The target is FAD assembly factor SdhE from Neisseriales.

Target sequence: MTSYDPIELKRIRWRSRRGLLELDLVLEKFFAGPFDQLAPAEIEAYRRVLDLPDTDFLDIVNGKADLEDPEEMAIIAILRSL

Starting minibinder: HMSEAQRVRRNRRRAIALIARLKRIDPGRAALYDAMRREAMAETSGDDLQALVMLLTWIINELLN

Predicted structure:
């Protein structure tokens, strides 16, 4: 079972518009290529990252704090590189 | 010419109606549609609510086709 639910994929894209310009610019780059390379487990980790409040998410992308979960931090490492 | 508040109310009403339809035709995903309803109620951007309406319409079309 190597595929991710396409309805959930569309919802993930909709949830990825956060309304903070700096964060939204990083996420635009993410969806321009890197997101499409994720395995289903990595997509699920990104879905959990989207549960962060907007300002916490931006702080973590900017390196001000880390998450404890290694799978979620692998996603953050990608976002920090964009 | 509609105001932003009018667009928000119109698009939220449209999203809620589509969600209600989806819960009837696809009850196996009721938890997903309940989460989307909460998102629609919380959203304050008319453009983001319009994008949600488009997503909900896409889901209906996928289920019927």
């Amino acid at each position: 079972m190597t595929s991710y639910d396409p309805i959930e994929l569309k919802r993930i894209r909709w949830r990825s518009r956060r309304g903070l310009l700096e964060l939204d610019l990083v996420l635009e780059k993410f969806f321009a290529g890197p997101f499409d390379q994720l395995a289903p487990a990595e997509i699920e980790a990104y879905r959990r990252v989207l549960d962060l409040p907007d300002t916490d998410f931006l702080d973590i992308v900017n390196g001000k704090a880390d998450l404890e979960d290694p799978e979620e931090m692998a996603i953050i490492a990608i976002l920090r590189s964009l | 010419h509609m105001s932003e508040a009018q667009r928000v109310r119109r698009n939220r009403r449209r999203a809620i109606a589509l969600i209600a339809r989806l819960k009837r035709i696809d009850p196996g995903r009721a938890a997903l549609y309940d989460a989307m309803r909460r998102e629609a109620m919380a959203e304050t951007s008319g453009d983001d609510l319009q994008a949600l309406v488009m997503l909900l319409t896409w889901i209906i079309n996928e289920l019927l086709n």

All structures here are computed models of the two proteins together, and all binding outcomes are predictions rather than measurements.

## Candidate 1: E39Y/I59F

With E39Y in helix 2 of the binder and I59F in helix 3, predicted binding is far weaker than for the starting design. Originally, Glu39 forms a salt bridge with target Arg11 and rests against target Trp14, while Ile59 meets target Ile7. The candidate has no reliable placement on SdhE. Lost charge or added aromatic bulk could be responsible, but the two replacements cannot be judged separately.

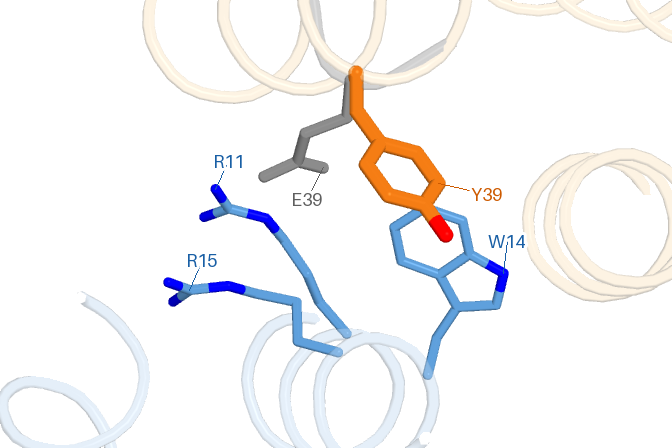
E39Y overlaid on the earlier design's pose, with the old side chain in gray, the new one in orange, and target Arg11, Trp14 and Arg15 in blue. Here and below, any dashes link polar atoms that lie close in one sampled model; some don't hold up in repeat predictions, and the text doesn't count them.

## Candidate 2: A51M/L52D

The neighboring helix 3 replacements A51M/L52D make a much poorer predicted binder. In the incumbent, still the starting design, Leu52 lies against target Trp14 and Ala51 only grazes it. How the candidate docks is uncertain. A short, charged aspartate is probably a poor substitute for leucine beside an indole ring, though the larger methionine may contribute too.

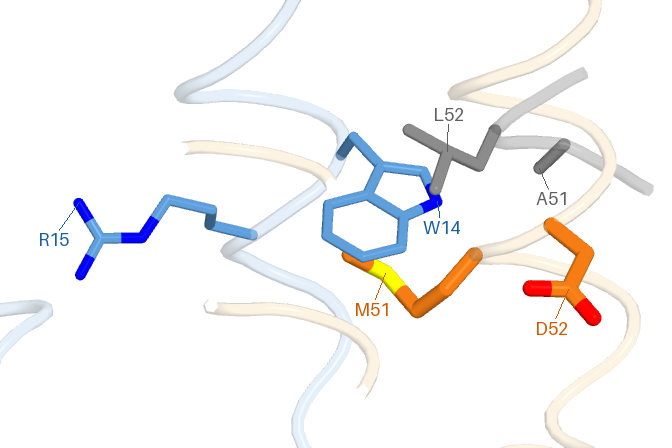
A51M/L52D laid onto the earlier design's pose, beside target Trp14 and Arg15.

## Candidate 3: L52F

On its own, L52F lowers predicted affinity. Phenylalanine keeps the position facing target Trp14 hydrophobic, yet the model no longer settles on a dependable complex. Shape may matter as well as greasiness here, since a flat, rigid ring fills space differently from a branched leucine.

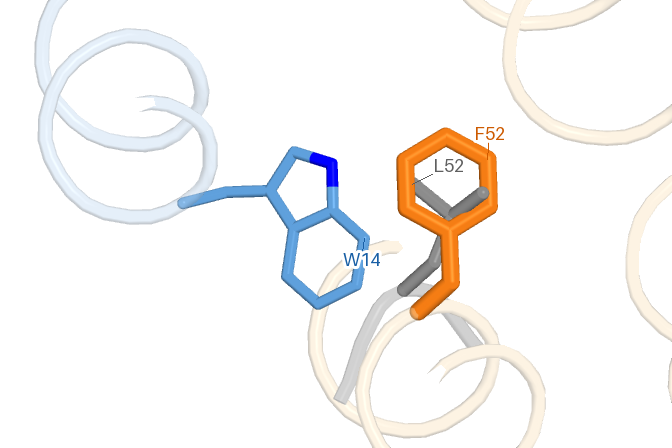
L52F next to target Trp14.

## Candidate 4: L32Y

The modelled interaction gets much weaker with L32Y in helix 2. The incumbent's Leu32 sits against target Arg11, whose long side chain offers nonpolar surface as well as a charged tip. Tyrosine may be too bulky for this spot, although the candidate's placement is too uncertain to show a specific clash.

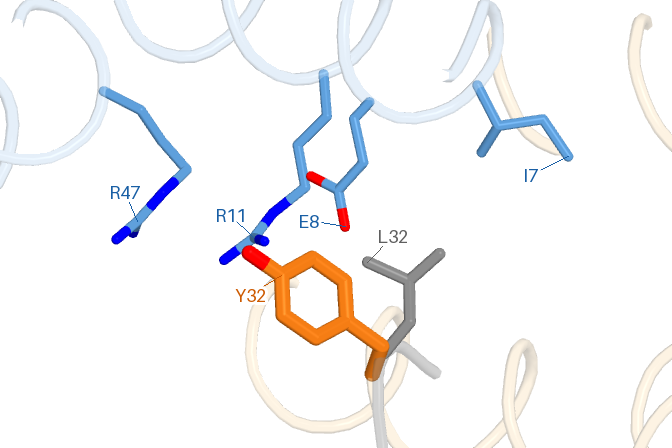
L32Y on the earlier design's pose, among target Ile7, Glu8, Arg11 and Arg47.

## Candidate 5: L32F

L32F underperforms the incumbent in silico, though less severely than the tyrosine version. Again a ring replaces the leucine beside target Arg11, and again no trustworthy arrangement emerges. Together, the two results suggest that this site prefers a compact aliphatic side chain, with tyrosine's hydroxyl perhaps adding a further penalty.

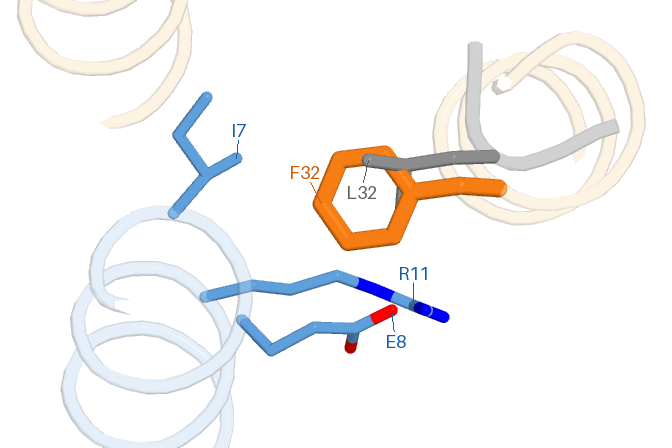
L32F with target Ile7, Glu8 and Arg11.

## Candidate 6: A35M/E39Q

Combining A35M and E39Q in helix 2 gives far lower predicted affinity. In the incumbent, Ala35 just brushes target Arg11, while Glu39 pairs with that arginine's charge. Glutamine is about the size of glutamate but neutral, so it cannot keep the salt bridge. That is a plausible cause, but the docking is unresolved and the methionine's share is unknown.

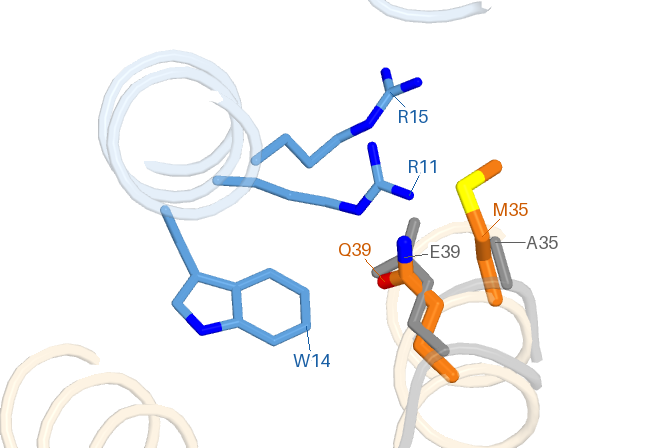
A35M/E39Q near target Arg11, Trp14 and Arg15.

## Candidate 7: R29M

Predicted binding is much weaker after R29M, in the loop leading into helix 2. Binder Arg29 does two jobs, forming a salt bridge with target Asp5 and leaning on target Ile7. Methionine could in principle supply the nonpolar contact, but it has no charge to offer. The candidate lacks a well-defined binding mode, suggesting that the ion pair helps position the binder.

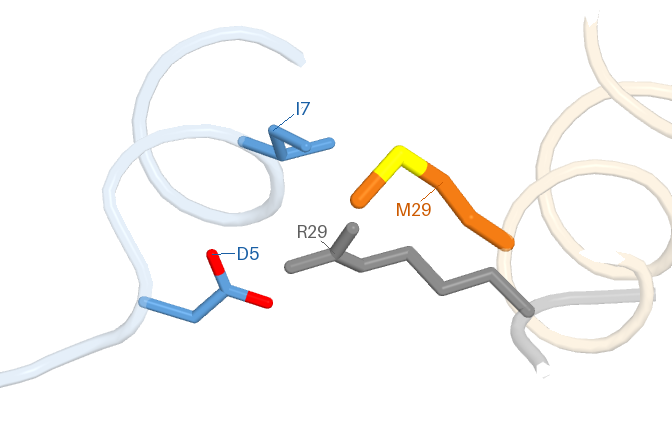
R29M superimposed on the earlier design's pose, with target Asp5 and Ile7.

## Candidate 8: W58E

W58E, in helix 3, makes a far better predicted binder. The old tryptophan lies against target Ile7 and Lys10, whereas the new glutamate forms a salt bridge with Lys10. Packing also spreads elsewhere: binder Leu32 reaches target Ile7, binder Leu55 reaches target Trp14, and binder Ile59 reaches target Lys10.

The gain may come both from matching the lysine's charge and from removing a large ring, which could let the helices settle more snugly. This candidate becomes the incumbent.

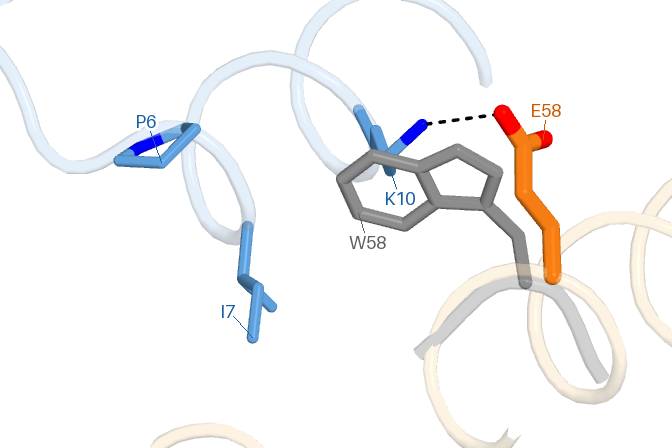
W58E alongside target Pro6, Ile7 and Lys10.

## Candidate 9: D48Y/I59F

Adding D48Y/I59F to helix 3 greatly weakens the modelled interaction. The incumbent's Asp48 makes a backbone hydrogen bond to target Trp14 and a salt bridge with target Arg17, and its Ile59 contacts target Ile7 and Lys10. With both rings installed, the binder cannot be placed with any certainty. I59F has now appeared in two much poorer predicted binders, but never alone, so its own effect is unclear.

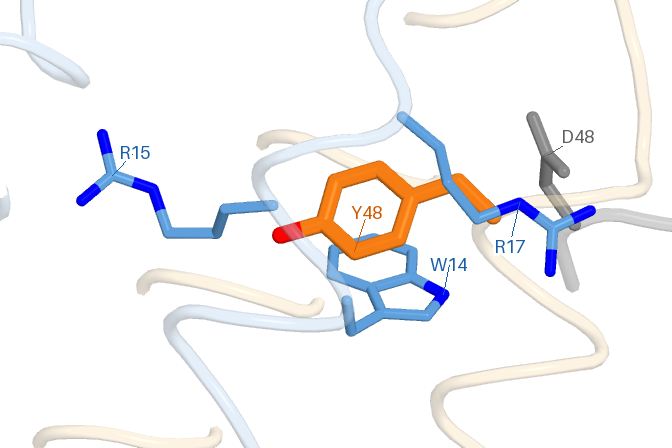
D48Y mapped onto the earlier design's pose, near target Trp14, Arg15 and Arg17.

## Candidate 10: E39D

Predicted affinity is higher with E39D, which shortens a helix 2 side chain by one carbon. In the incumbent, Glu39 forms salt bridges with target Arg11 and Arg15 and lies against target Trp14 and Arg15. Aspartate keeps the Arg11 bridge and the Trp14 contact but gives up Arg15.

The contacts alone do not explain the gain, though a shorter acid might hold its charge in place with less flexibility to lose. E39D joins W58E in the incumbent.

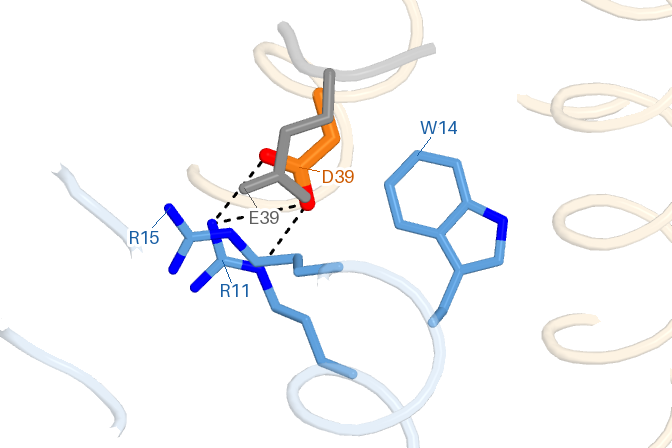
E39D facing target Arg11, Trp14 and Arg15.

## Candidate 11: R38A/D48Q

R38A/D48Q, spanning helices 2 and 3, outperforms the incumbent in silico. Binder position 38 has no lasting contact with SdhE as either arginine or alanine. At position 48, glutamine loses the salt bridge with target Arg17 but retains the backbone hydrogen bond to target Trp14. It also hydrogen-bonds to the backbone of both target residues and nestles against Trp14.

Unlike a carboxylate, glutamine's amide can donate hydrogen bonds, which may suit this stretch of exposed backbone. Still, an indirect effect of R38A cannot be excluded. Both replacements are carried forward.

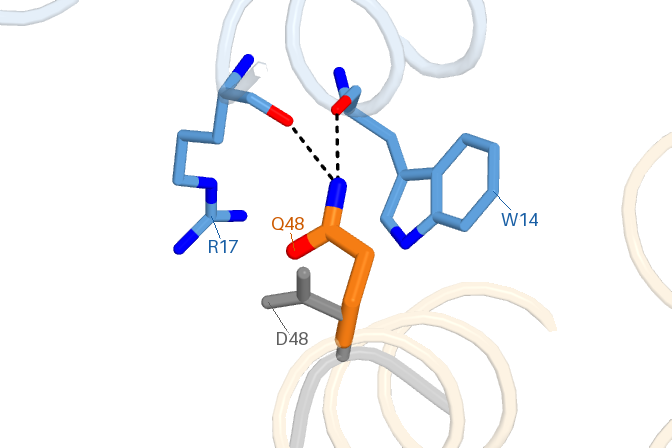
D48Q with target Trp14 and Arg17.

## Candidate 12: D39I

With D39I, predicted binding is far weaker. The incumbent's Asp39 pairs with target Arg11 and touches target Trp14, while the isoleucine version finds no convincing fit. Every uncharged residue tried here belongs to a much poorer predicted binder, and this time the replacement stands alone. That points to a need for negative charge opposite the arginine.

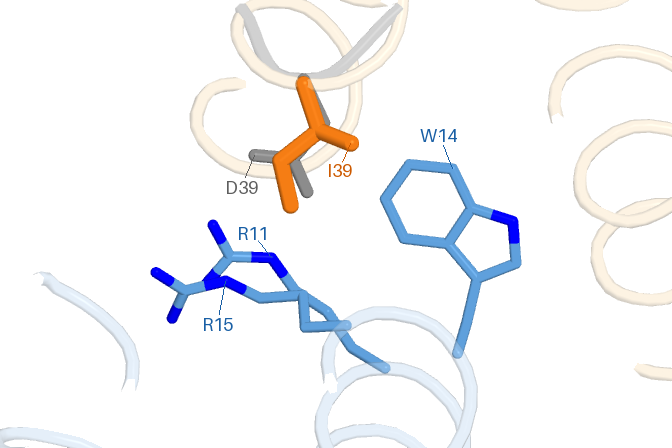
D39I set on the earlier design's pose, beside target Arg11, Trp14 and Arg15.

## Candidate 13: L52W

L52W in helix 3 sharply lowers predicted affinity. The new tryptophan still contacts target Trp14, as leucine does. One helical turn away, however, binder Gln48 loses both its packing against Trp14 and its hydrogen bond to that residue's backbone. The larger ring seems to keep its own contact at a neighbor's expense.

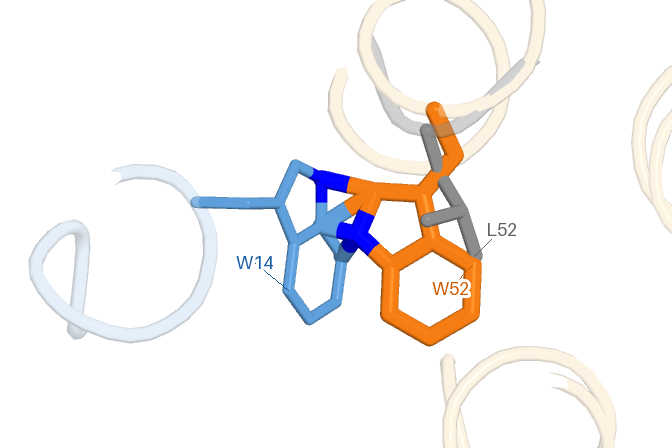
L52W and target Trp14.

## Candidate 14: Y33D

The helix 2 replacement Y33D yields a much poorer predicted binder. Tyr33 makes only glancing contact with target Ile7, and aspartate makes no persistent contact at all. So small a change at the interface does not account for the result. The tyrosine may instead support the binder's own fold, and aspartate is generally unfavorable within a helix.

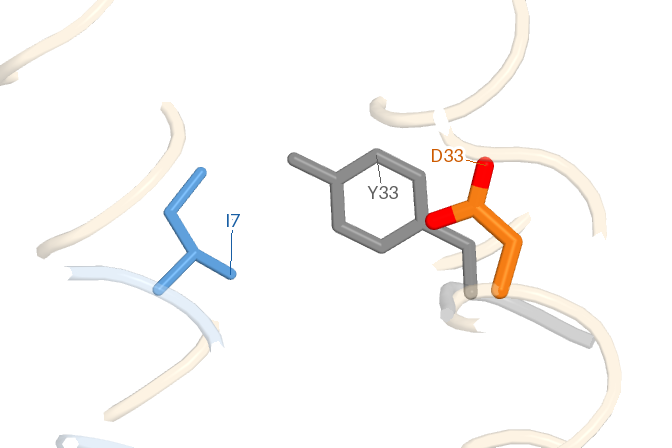
Y33D shown with target Ile7.

## Candidate 15: L52K

The modelled interaction becomes far weaker with L52K. Like leucine, lysine lies against target Trp14, so the contacts offer no clear explanation. One possibility is the cost of bringing a flexible, charged side chain into a nonpolar contact. Leucine remains ahead of every charged or aromatic alternative tried here.

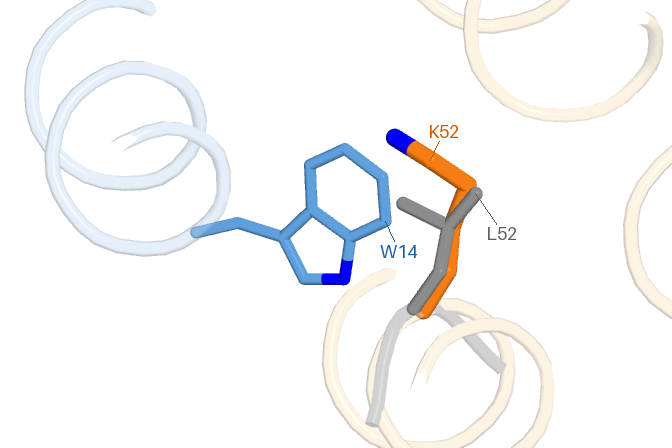
L52K beside target Trp14.

## Candidate 16: A35Q

A35Q in helix 2 leaves predicted binding essentially unchanged. Where alanine hardly reaches target Arg11, glutamine rests against it and adds a hydrogen bond. The benefit may be offset by the cost of ordering a flexible polar side chain and stripping away its water. The incumbent keeps Ala35.

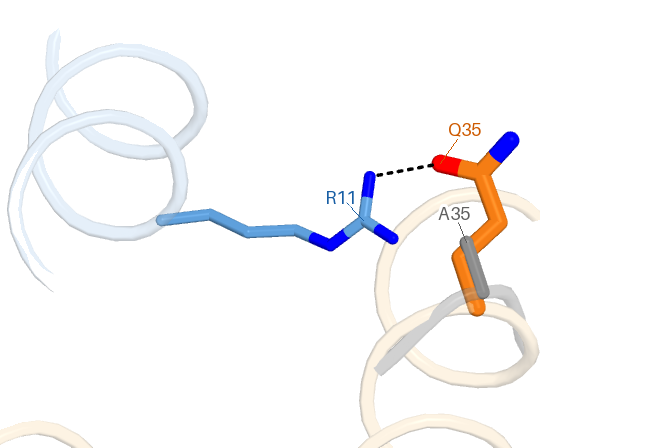
A35Q next to target Arg11.

## Candidate 17: R29V/L52W

Pairing R29V in the loop with L52W in helix 3 gives a candidate that underperforms heavily in silico. Valine cannot reproduce the salt bridge from binder Arg29 to target Asp5, and tryptophan again replaces the leucine facing target Trp14. The resulting complex is too uncertain to interpret. Since L52W alone already carries a large predicted penalty, this says little about valine itself, and neither replacement is kept.

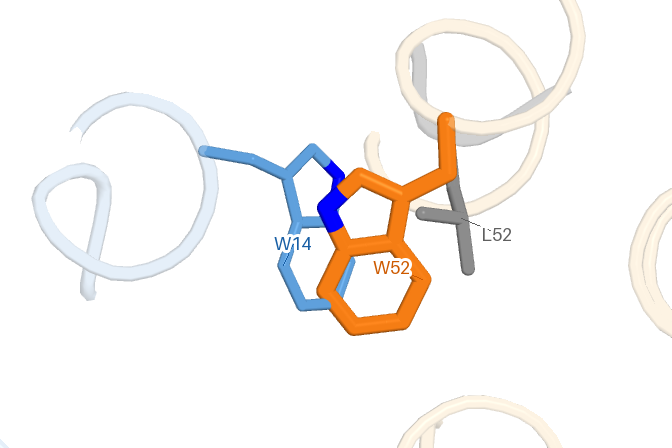
L52W overlaid on the earlier design's pose, with target Trp14.

## The overall best design

Candidate 11, carrying R38A/E39D/D48Q/W58E, is the best of the series. Its predicted binding is far stronger than that of the starting design, and its interface is modelled with confidence.

Final sequence: HMSEAQRVRRNRRRAIALIARLKRIDPGRAALYDAMRADAMAETSGDQLQALVMLLTEIINELLN

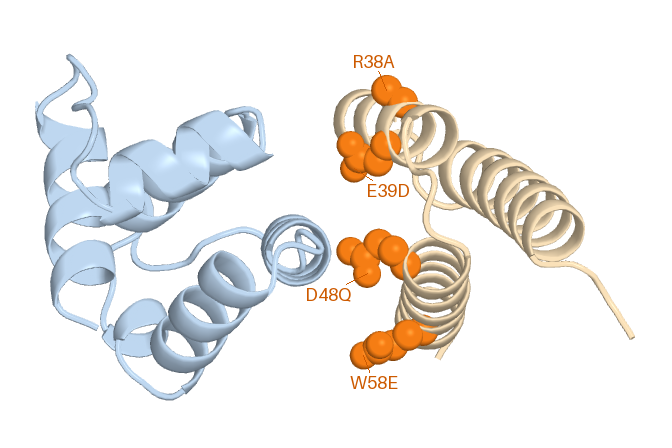
The whole final complex, with the target in pale blue, the binder in pale orange, and side chains that differ from the start as orange spheres.

## What SdhE wants from a binder

The predictions favor complementary charges around a compact hydrophobic contact. On the binder, that means arginine at position 29 for target Asp5, an acid at 39 for target Arg11, preferably aspartate, and glutamate at 58 for target Lys10, which binder Glu62 also engages. Glutamine at 48, favored in combination with Ala38, hydrogen-bonds to the target backbone at Trp14 and Arg17.

The modelled nonpolar interface centers on target Ile7 and Trp14. Binder Leu32, Ile59 and Leu63 gather around the former, and Leu52 and Leu55 meet the latter. At positions 32 and 52, leucine is preferred over everything else tried.

The predictions argue against aromatic rings at binder positions 32 and 52, tryptophan at 58, charge at 52, removing the charge at 29 or 39, and exchanging Tyr33 for aspartate. They favor side chains of suitable size and charge over those that simply touch more of the target.